# Side-chain replacements in a nanobody against a DUF5678 protein

The target is a DUF5678 domain-containing protein from Euryarchaeota, and the chain used here may be just one domain of it.

Target sequence: MEVEKTFMEDMKWGLDNYKSLQLKFRDLWVAIVNKEVVVAGESIKYVEEKASKLTGKGKEEIPVIFVESGAHVY

Starting nanobody (VHH): EVQLVESGGGVVQPGGSLRLSCAASGFTVSDQLTYWYRQAAGIERELIASISQSGTTNYVDSVKGRFTISRDNSENTMYLQMNSLRAEDTGLYYCAAYVDENRRNREYWGQGTLVTVSS

Structure prediction before any mutation:
Amino acid sequence: MEVEKTFMEDMKWGLDNYKSLQLKFRDLWVAIVNKEVVVAGESIKYVEEKASKLTGKGKEEIPVIFVESGAHVY
Amino acid sequence: EVQLVESGGGVVQPGGSLRLSCAASGFTVSDQLTYWYRQAAGIERELIASISQSGTTNYVDSVKGRFTISRDNSENTMYLQMNSLRAEDTGLYYCAAYVDENRRNREYWGQGTLVTVSS
Repeated sequence: MEVEKTFMEDMKWGLDNYKSLQLKFRDLWVAIVNKEVVVAGESIKYVEEKASKLTGKGKEEIPVIFVESGAHVY
Repeated sequence: EVQLVESGGGVVQPGGSLRLSCAASGFTVSDQLTYWYRQAAGIERELIASISQSGTTNYVDSVKGRFTISRDNSENTMYLQMNSLRAEDTGLYYCAAYVDENRRNREYWGQGTLVTVSS
């Protein structure tokens, strides 16, 4: 079982694409599965539960990150 | 001015089919992660299907193989094809999306369309 490897690959995708996520998912939690956002929402618990049910993966297999809006300089 | 309007619900017998529509305005459906939810009486609403920006679909186990989410970008409309309907599919069906409005994501829902599966 490659749970840690799959998790880390999706986490890396999220970090590598964070600017793109900031354009579409500002101030939301996002669950990433197979290098794509499958659920977004305002609560980490909600996003974890829904992503797990929607994909059939365990919560421990799915990275969920918060997409900060960030202040724009200027 | 963001709106979602569901339609296509009705009364069907077990084993029947319905196609629900979700007409969107104020945003482009293909630019967003969009969802179908359902809610039976006395139960918390349930996320049942999603379609990503890229067109990847996901379904909860209870509908997988029976329901198909799709969209028609020329009509800015999302669909839920429901086949092999069962009594437990009875409920109010909503489409939803987070849409960025004034640099803030808000969740929008339609009014819902009622699906009743009964003998």

The site centres on a target strand running from Glu36 through Val37, Val38 and Val39 to Ala40 and Gly41. Around it, the target presents a stretch containing Lys24, Phe25, Arg26 and Leu28, and a helix carrying Tyr46, Lys50, Lys53 and Leu54. Residues are numbered sequentially along each chain, with no antibody numbering scheme.

All structures and binding changes here are computed by a model that assesses predicted interfaces, and none is measured. Each step modifies the incumbent, meaning the best design so far, and is compared with it.

## Step 1: N58Y

Can you tell me if N58Y compromises binding?

Result: No, predicted binding is intact. In the binder's CDR2, Asn58 rests against target Leu54. The larger tyrosine also reaches target Val38 and Thr55 and hydrogen-bonds to Glu36, while binder Ser52 loses its packing against that glutamate. The added contacts bring no clear advantage, and the starting design remains the incumbent.

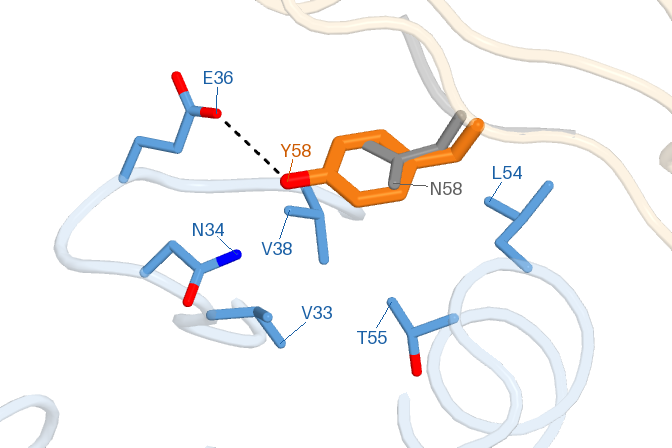
N58Y, with the old side chain in gray, the new one in orange and target residues, including Glu36, Val38, Leu54 and Thr55, in blue. Only one of the repeated predictions is pictured each time, with dashes for its possible hydrogen bonds; the description keeps to bonds found in a majority of the models.

## Step 2: Y35I and Q53D

Can I order Y35I with Q53D without worrying about losing binding?

Result: No, binding is predicted to drop sharply. The binder's Tyr35, in CDR1, hydrogen-bonds to the backbone of target Ala40, while its Gln53, in CDR2, only grazes target Lys24. The variant cannot be placed reliably on the target. Isolecine's side chain cannot make the tyrosine's hydrogen bond, which may matter, but neither replacement is tested alone. Both are dropped.

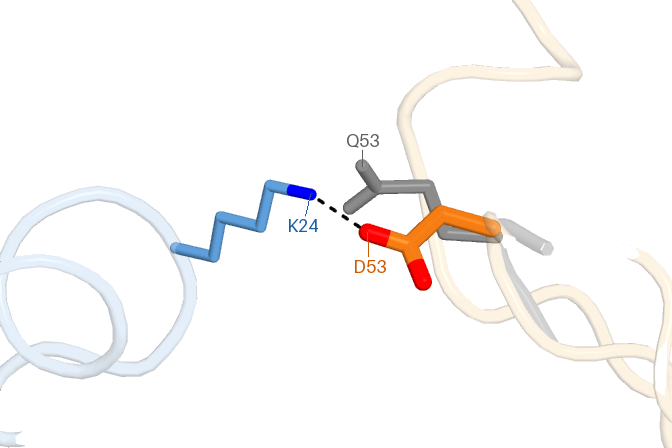
Q53D beside target Lys24.

## Step 3: S50V and S52N

What is your verdict on S50V with S52N: a help, a hindrance, or neither?

Result: Neither, really, according to the prediction. In CDR2, Ser50 lightly brushes target Val38 and Leu54, whereas valine settles against Leu54. Binder Asn52 keeps the serine's hydrogen bond to target Glu36 and trades packing on that residue for a bond to the backbone of target Val37. The pair is tolerated but not carried forward.

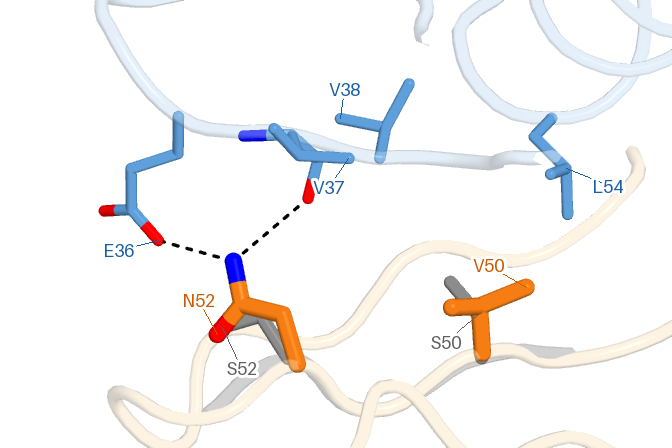
S50V and S52N with target Glu36, Val37, Val38 and Leu54.

## Step 4: T56A

Does T56A compromise binding?

Result: No, modelled binding is about the same. Thr56 in CDR2 hydrogen-bonds to target Glu36. Alanine lacks the hydroxyl and simply lies against the glutamate, and binder Ser52 loses its packing there. The bond may be dispensable because binder Ser52 and Ser54 still supply their own. The incumbent keeps threonine.

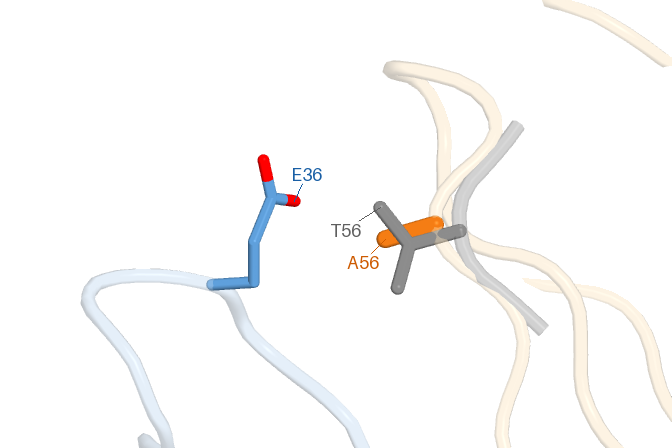
T56A next to target Glu36.

## Step 5: Q53S

Can I order Q53S without risking a loss of binding?

Result: Yes, binding is expected to hold steady. Glutamine and the shorter serine both make only glancing contact with target Lys24, so this CDR2 side chain appears to contribute little in the starting design. Gln53 stays.

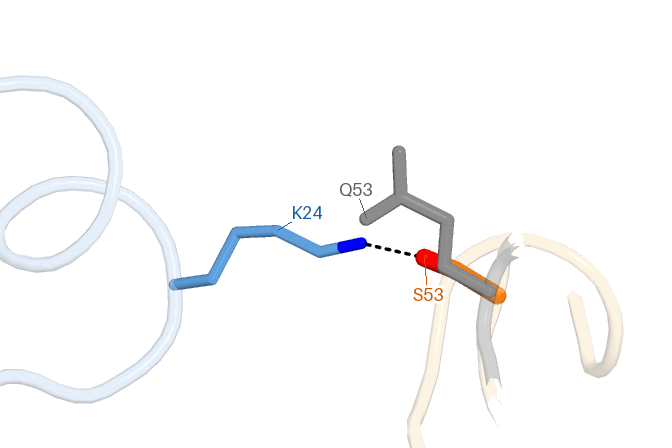
Q53S near target Lys24.

## Step 6: N105G

Is N105G a help, a hindrance, or neither for binding the target?

Result: A major hindrance, the model predicts. Asn105 in CDR3 hydrogen-bonds to the backbone of target Arg26 and leans on Leu28. With glycine, no dependable binding arrangement emerges. Removing the side chain probably takes away an anchor and may also loosen the loop. The incumbent is unchanged.

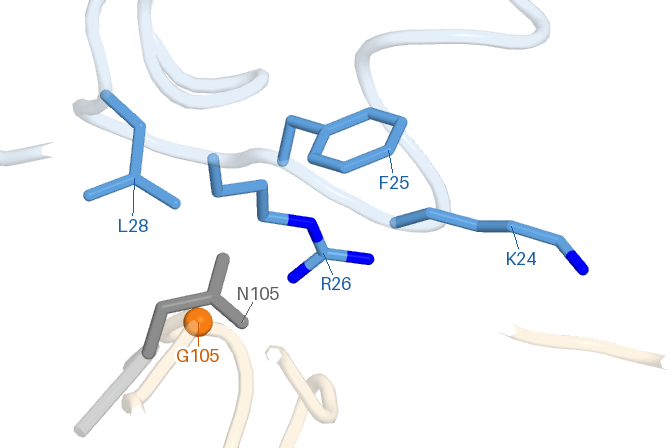
N105G with target Lys24, Phe25, Arg26 and Leu28.

## Step 7: S52T and S54R

Can you tell me if S52T with S54R compromises binding?

Result: It doesn't; the pair strengthens predicted binding. Both CDR2 serines hydrogen-bond to target Glu36. Thr52 preserves that bond and, with its extra methyl group, also touches target Val38. Arg54 lies along target Glu36, forms a salt bridge with it and hydrogen-bonds to the backbone of target Lys35.

Charge pairing and closer nonpolar packing are both plausible contributors, though their shares cannot be separated. This variant becomes the incumbent.

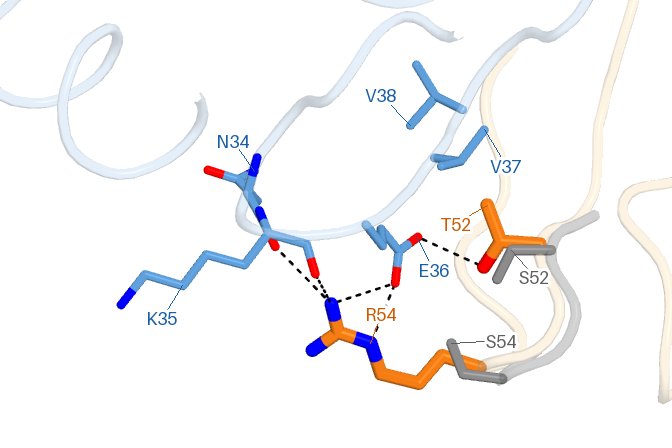
S52T and S54R alongside target Lys35, Glu36 and Val38.

## Step 8: N105R

Can I order N105R and expect to keep binding?

Result: No, computed binding falls steeply. Binder Asn105 bonds to the backbone of target Arg26 and touches Leu28, but the arginine variant has no trustworthy placement. Arginine may be too long for this spot, and it brings positive charge toward target Lys24 and Arg26. Asparagine is retained.

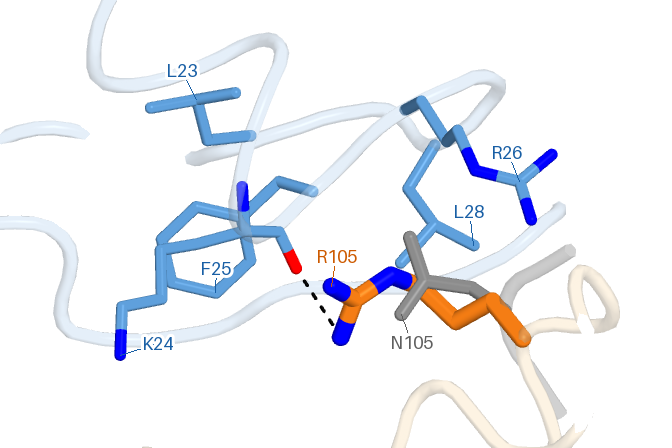
N105R near target Leu23, Lys24, Phe25, Arg26 and Leu28.

## Step 9: N105G

Could you give me your verdict on N105G, now alongside Thr52 and Arg54 in the binder: a help, a hindrance, or neither?

Result: Again a large predicted hindrance. Glycine makes no lasting contact with the target, giving up both the bond to its Arg26 backbone and the packing against its Leu28. The revised CDR2 does not appear to compensate for this loss in CDR3, and the replacement is discarded.

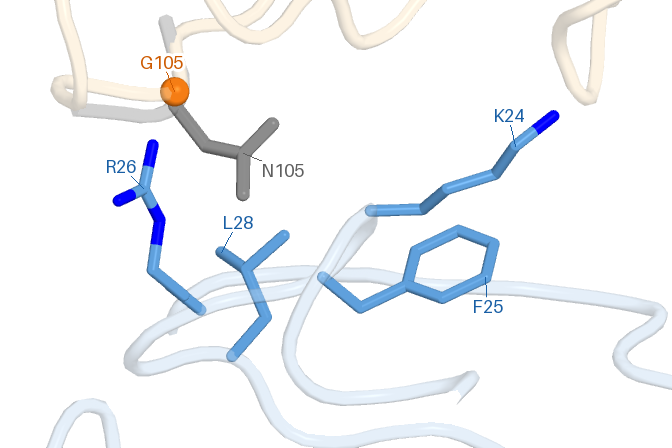
N105G opposite target Lys24, Phe25, Arg26 and Leu28.

## Step 10: N105Y

Would N105Y compromise binding?

Result: Yes, predicted binding is badly compromised. Tyrosine spreads across target Leu23, Lys24, Phe25, Arg26 and Leu28, and bonds to the backbone of Leu23 where asparagine bonds to that of Arg26. Since this broader contact fares so much worse, the particular fit of the short amide seems to matter more than the surface covered. Binder Asn105 stays.

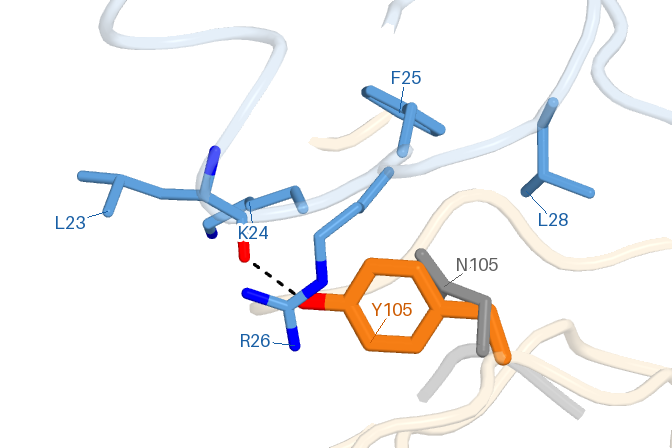
N105Y with target Leu23 through Arg26, and Leu28.

## Step 11: Y98A

Can I order Y98A without worrying about binding?

Result: No, a large drop is expected. Tyr98 in CDR3 lies over target Leu28, Ala40 and Gly41, where the small residues let a flat ring approach the strand closely. The model cannot settle on a position for the alanine variant, probably because a methyl group leaves that patch uncovered. The incumbent stands.

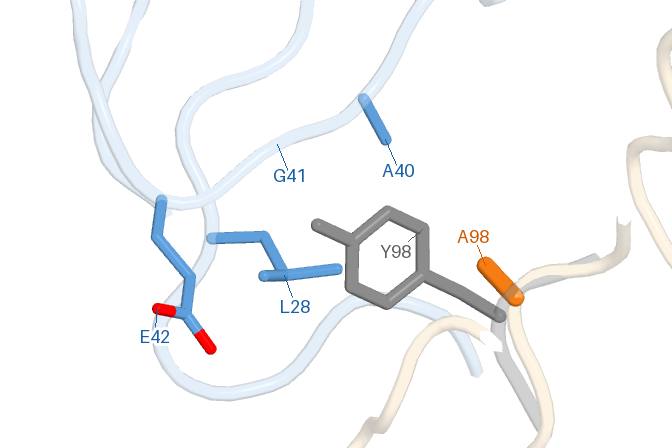
Y98A facing target Leu28, Ala40, Gly41 and Glu42.

## Step 12: Y98R

Would you call Y98R a help, a hindrance, or neither?

Result: A severe hindrance in the prediction. Arginine is large and could in principle pair with target Glu42, yet the variant yields no convincing complex. Taken with the alanine result, this suggests that the target's Leu28, Ala40 and Gly41 patch needs a broad ring, which a flexible charged chain imitates poorly. Tyrosine is kept.

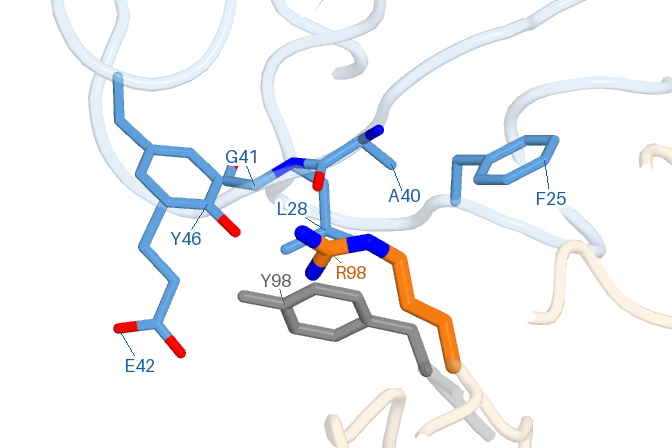
Y98R, laid onto the earlier design's pose, with target Leu28, Ala40, Gly41 and Glu42.

## Step 13: R103G

Can you tell me if R103G compromises binding?

Result: No, computed binding is essentially unchanged. In the incumbent, Arg103 of CDR3 hydrogen-bonds to target His72 and, through its own backbone, to target Arg26, but it also puts positive charge close to that arginine. Glycine only skims target Arg26. Lost bonds and relieved repulsion may roughly cancel. The replacement is not adopted.

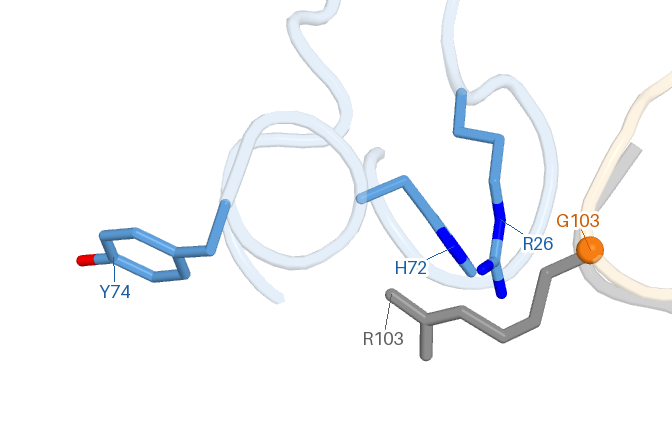
R103G with target Arg26, His72 and Tyr74.

## Step 14: N58D

Can I order N58D without fear of losing binding?

Result: No, modelled binding drops heavily. Binder Asn58 sits against target Leu54, and with aspartate the placement of the nanobody becomes uncertain. The two side chains are nearly the same size, so charge is the likely cause: a carboxylate is costly to bury beside leucine and may be repelled by target Glu36. The incumbent carries on.

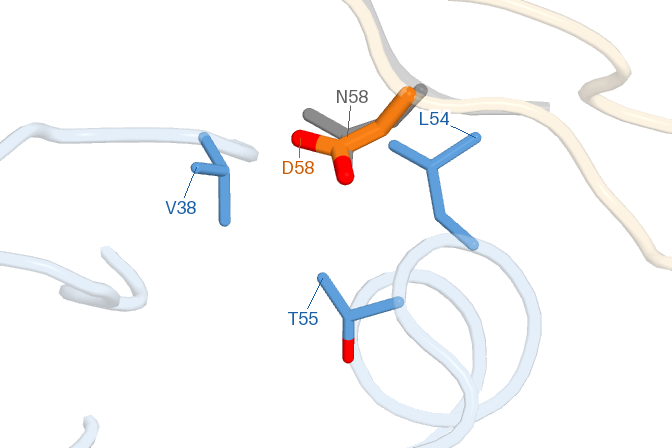
N58D beside target Val38, Leu54 and Thr55.

## Step 15: T56K

What is your verdict on T56K: a help, a hindrance, or neither?

Result: A hindrance to predicted binding. Lysine still touches target Glu36, but loses the threonine's hydrogen bond and forms no salt bridge in return. Binder Arg54 gains a backbone bond to that glutamate. Since alanine is tolerated here in the starting design, the lost bond may not be the whole explanation, and a long positive chain next to binder Arg54 could be unfavorable in itself. Threonine remains.

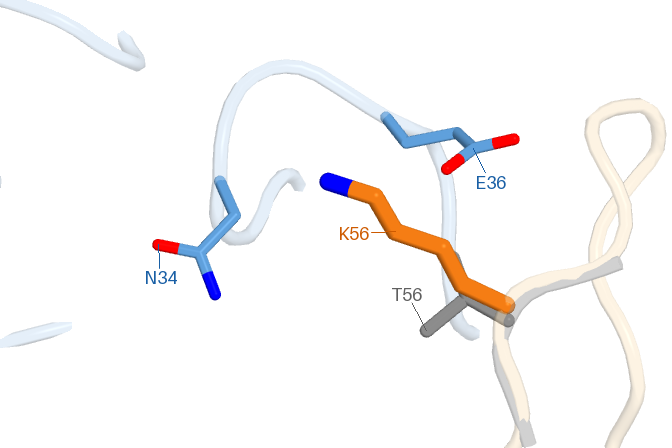
T56K near target Asn34 and Glu36.

## Step 16: T52V

Does T52V compromise binding?

Result: Yes, and the predicted loss is large. Binder Thr52 hydrogen-bonds to target Glu36 and nestles against it and Val38. Valine has almost the same shape, with a methyl in place of the hydroxyl, yet gives no reliable bound structure. Serine, asparagine and threonine all bond to the glutamate from this position, which points to a need for a hydrogen-bond donor. Valine is rejected.

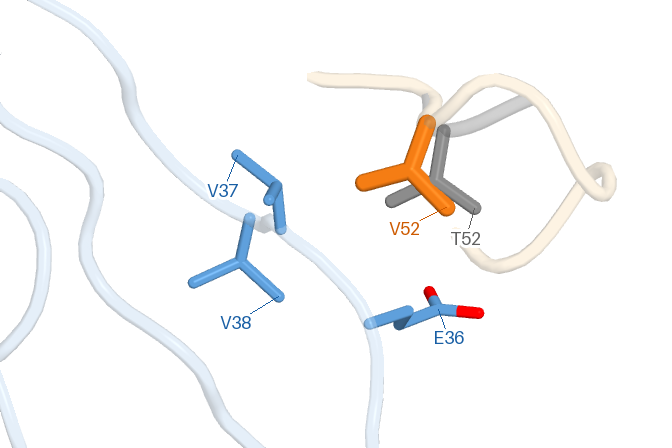
T52V, laid onto the earlier design's pose, with target Glu36, Val37 and Val38.

## Step 17: N58Y

Can I order N58Y on the current incumbent without worrying about losing binding?

Result: Yes, binding is expected to improve. Where asparagine touches only target Leu54, the ring covers Val38, Leu54 and Thr55, spanning a largely nonpolar surface between strand and helix.

The same replacement is neutral in step 1, and the two backgrounds differ only by S52T and S54R. Those residues may hold CDR2 so that the ring's packing pays off, although the contacts do not establish this. Tyr58 joins the incumbent.

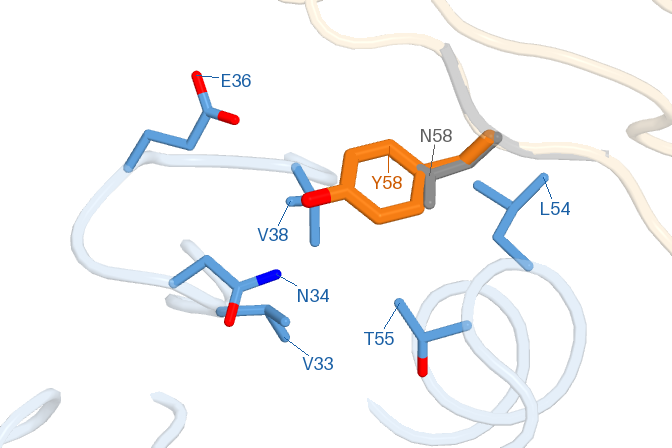
N58Y with target Asn34, Glu36, Val38, Leu54 and Thr55.

## Step 18: L33M and N105Q

Are L33M and N105Q together a help, a hindrance, or neither?

Result: A strong hindrance, as modelled. In CDR1, Met33 keeps the leucine's contacts with target Val38 and Val39 but exchanges Phe25 for Val37. Binder Gln105, one methylene longer than asparagine, bonds to the backbone of target Lys24 instead of Arg26 and touches Lys24, Phe25 and Leu28. Binder Thr52 also loses contact with target Val38.

The other results at position 105 make glutamine a suspect, but methionine may share responsibility. Neither is kept.

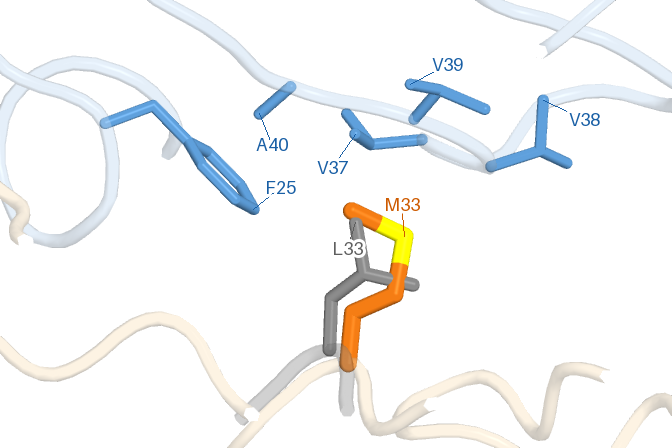
L33M among target Phe25, Val37, Val38 and Val39.

## Step 19: V99I

Can you tell me if V99I compromises binding?

Result: It doesn't; it is predicted to strengthen it. Neither valine nor isoleucine at this CDR3 position holds a consistent contact with the target, so direct packing does not explain the gain.

Elsewhere, binder Gln32 gains a hydrogen bond to target Lys24, binder Gln53 meets target Phe25, and binder Tyr98 bonds to target Glu42. Binder Arg103 loses its backbone bond to target Arg26. The larger side chain may adjust how the loops sit against one another. This variant becomes the incumbent.

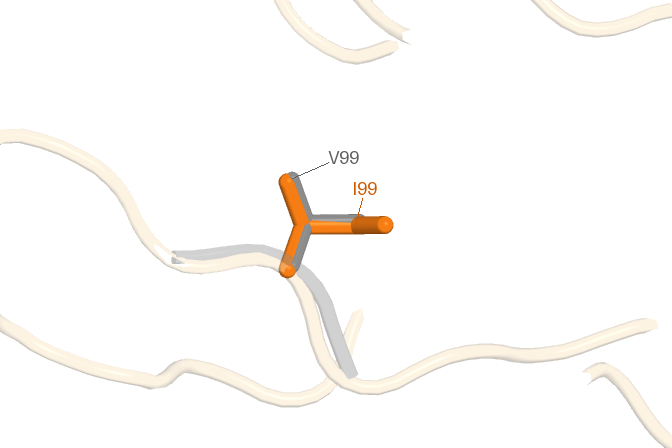
V99I, with no target residue close enough to be drawn.

## The resulting design

The best design overall carries S52T, S54R, N58Y and V99I. Its predicted binding is far better than that of the start, and its interface is modelled with confidence.

Final sequence: EVQLVESGGGVVQPGGSLRLSCAASGFTVSDQLTYWYRQAAGIERELIASITQRGTTYYVDSVKGRFTISRDNSENTMYLQMNSLRAEDTGLYYCAAYIDENRRNREYWGQGTLVTVSS

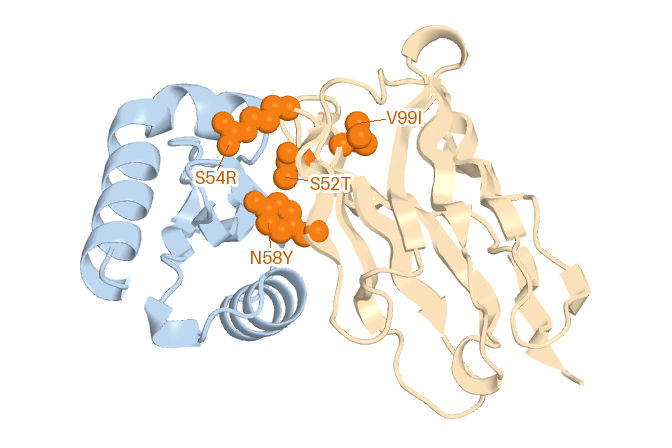
The whole final complex, with the target in pale blue, the binder in pale orange and the side chains that differ from the start as orange spheres.

## What does this target want from a binder?

In CDR3, the predictions favor tyrosine at 98, covering target Leu28, Ala40 and Gly41, and asparagine at 105, bonding to the backbone of target Arg26. Isoleucine is preferred to valine at 99, apparently for indirect reasons.

In CDR2, they favor hydrogen-bond donors around target Glu36, with threonine at 52 and arginine at 54 the best pairing tried. With that pair present, tyrosine at 58 suits the target's Val38 and Leu54 surface. Binder Leu33, Leu47 and Val60 add nonpolar contacts, and binder Asp100 pairs with target Arg26, though none is tested alone. Serine at 53, alanine at 56 and glycine at 103 are each tolerated where tried.

The predictions argue against removing the binder's hydrogen-bond donor at 52, putting lysine at 56 or aspartate at 58, giving up the ring at 98, and exchanging Asn105 for glycine or a longer side chain, even one that touches more of the target.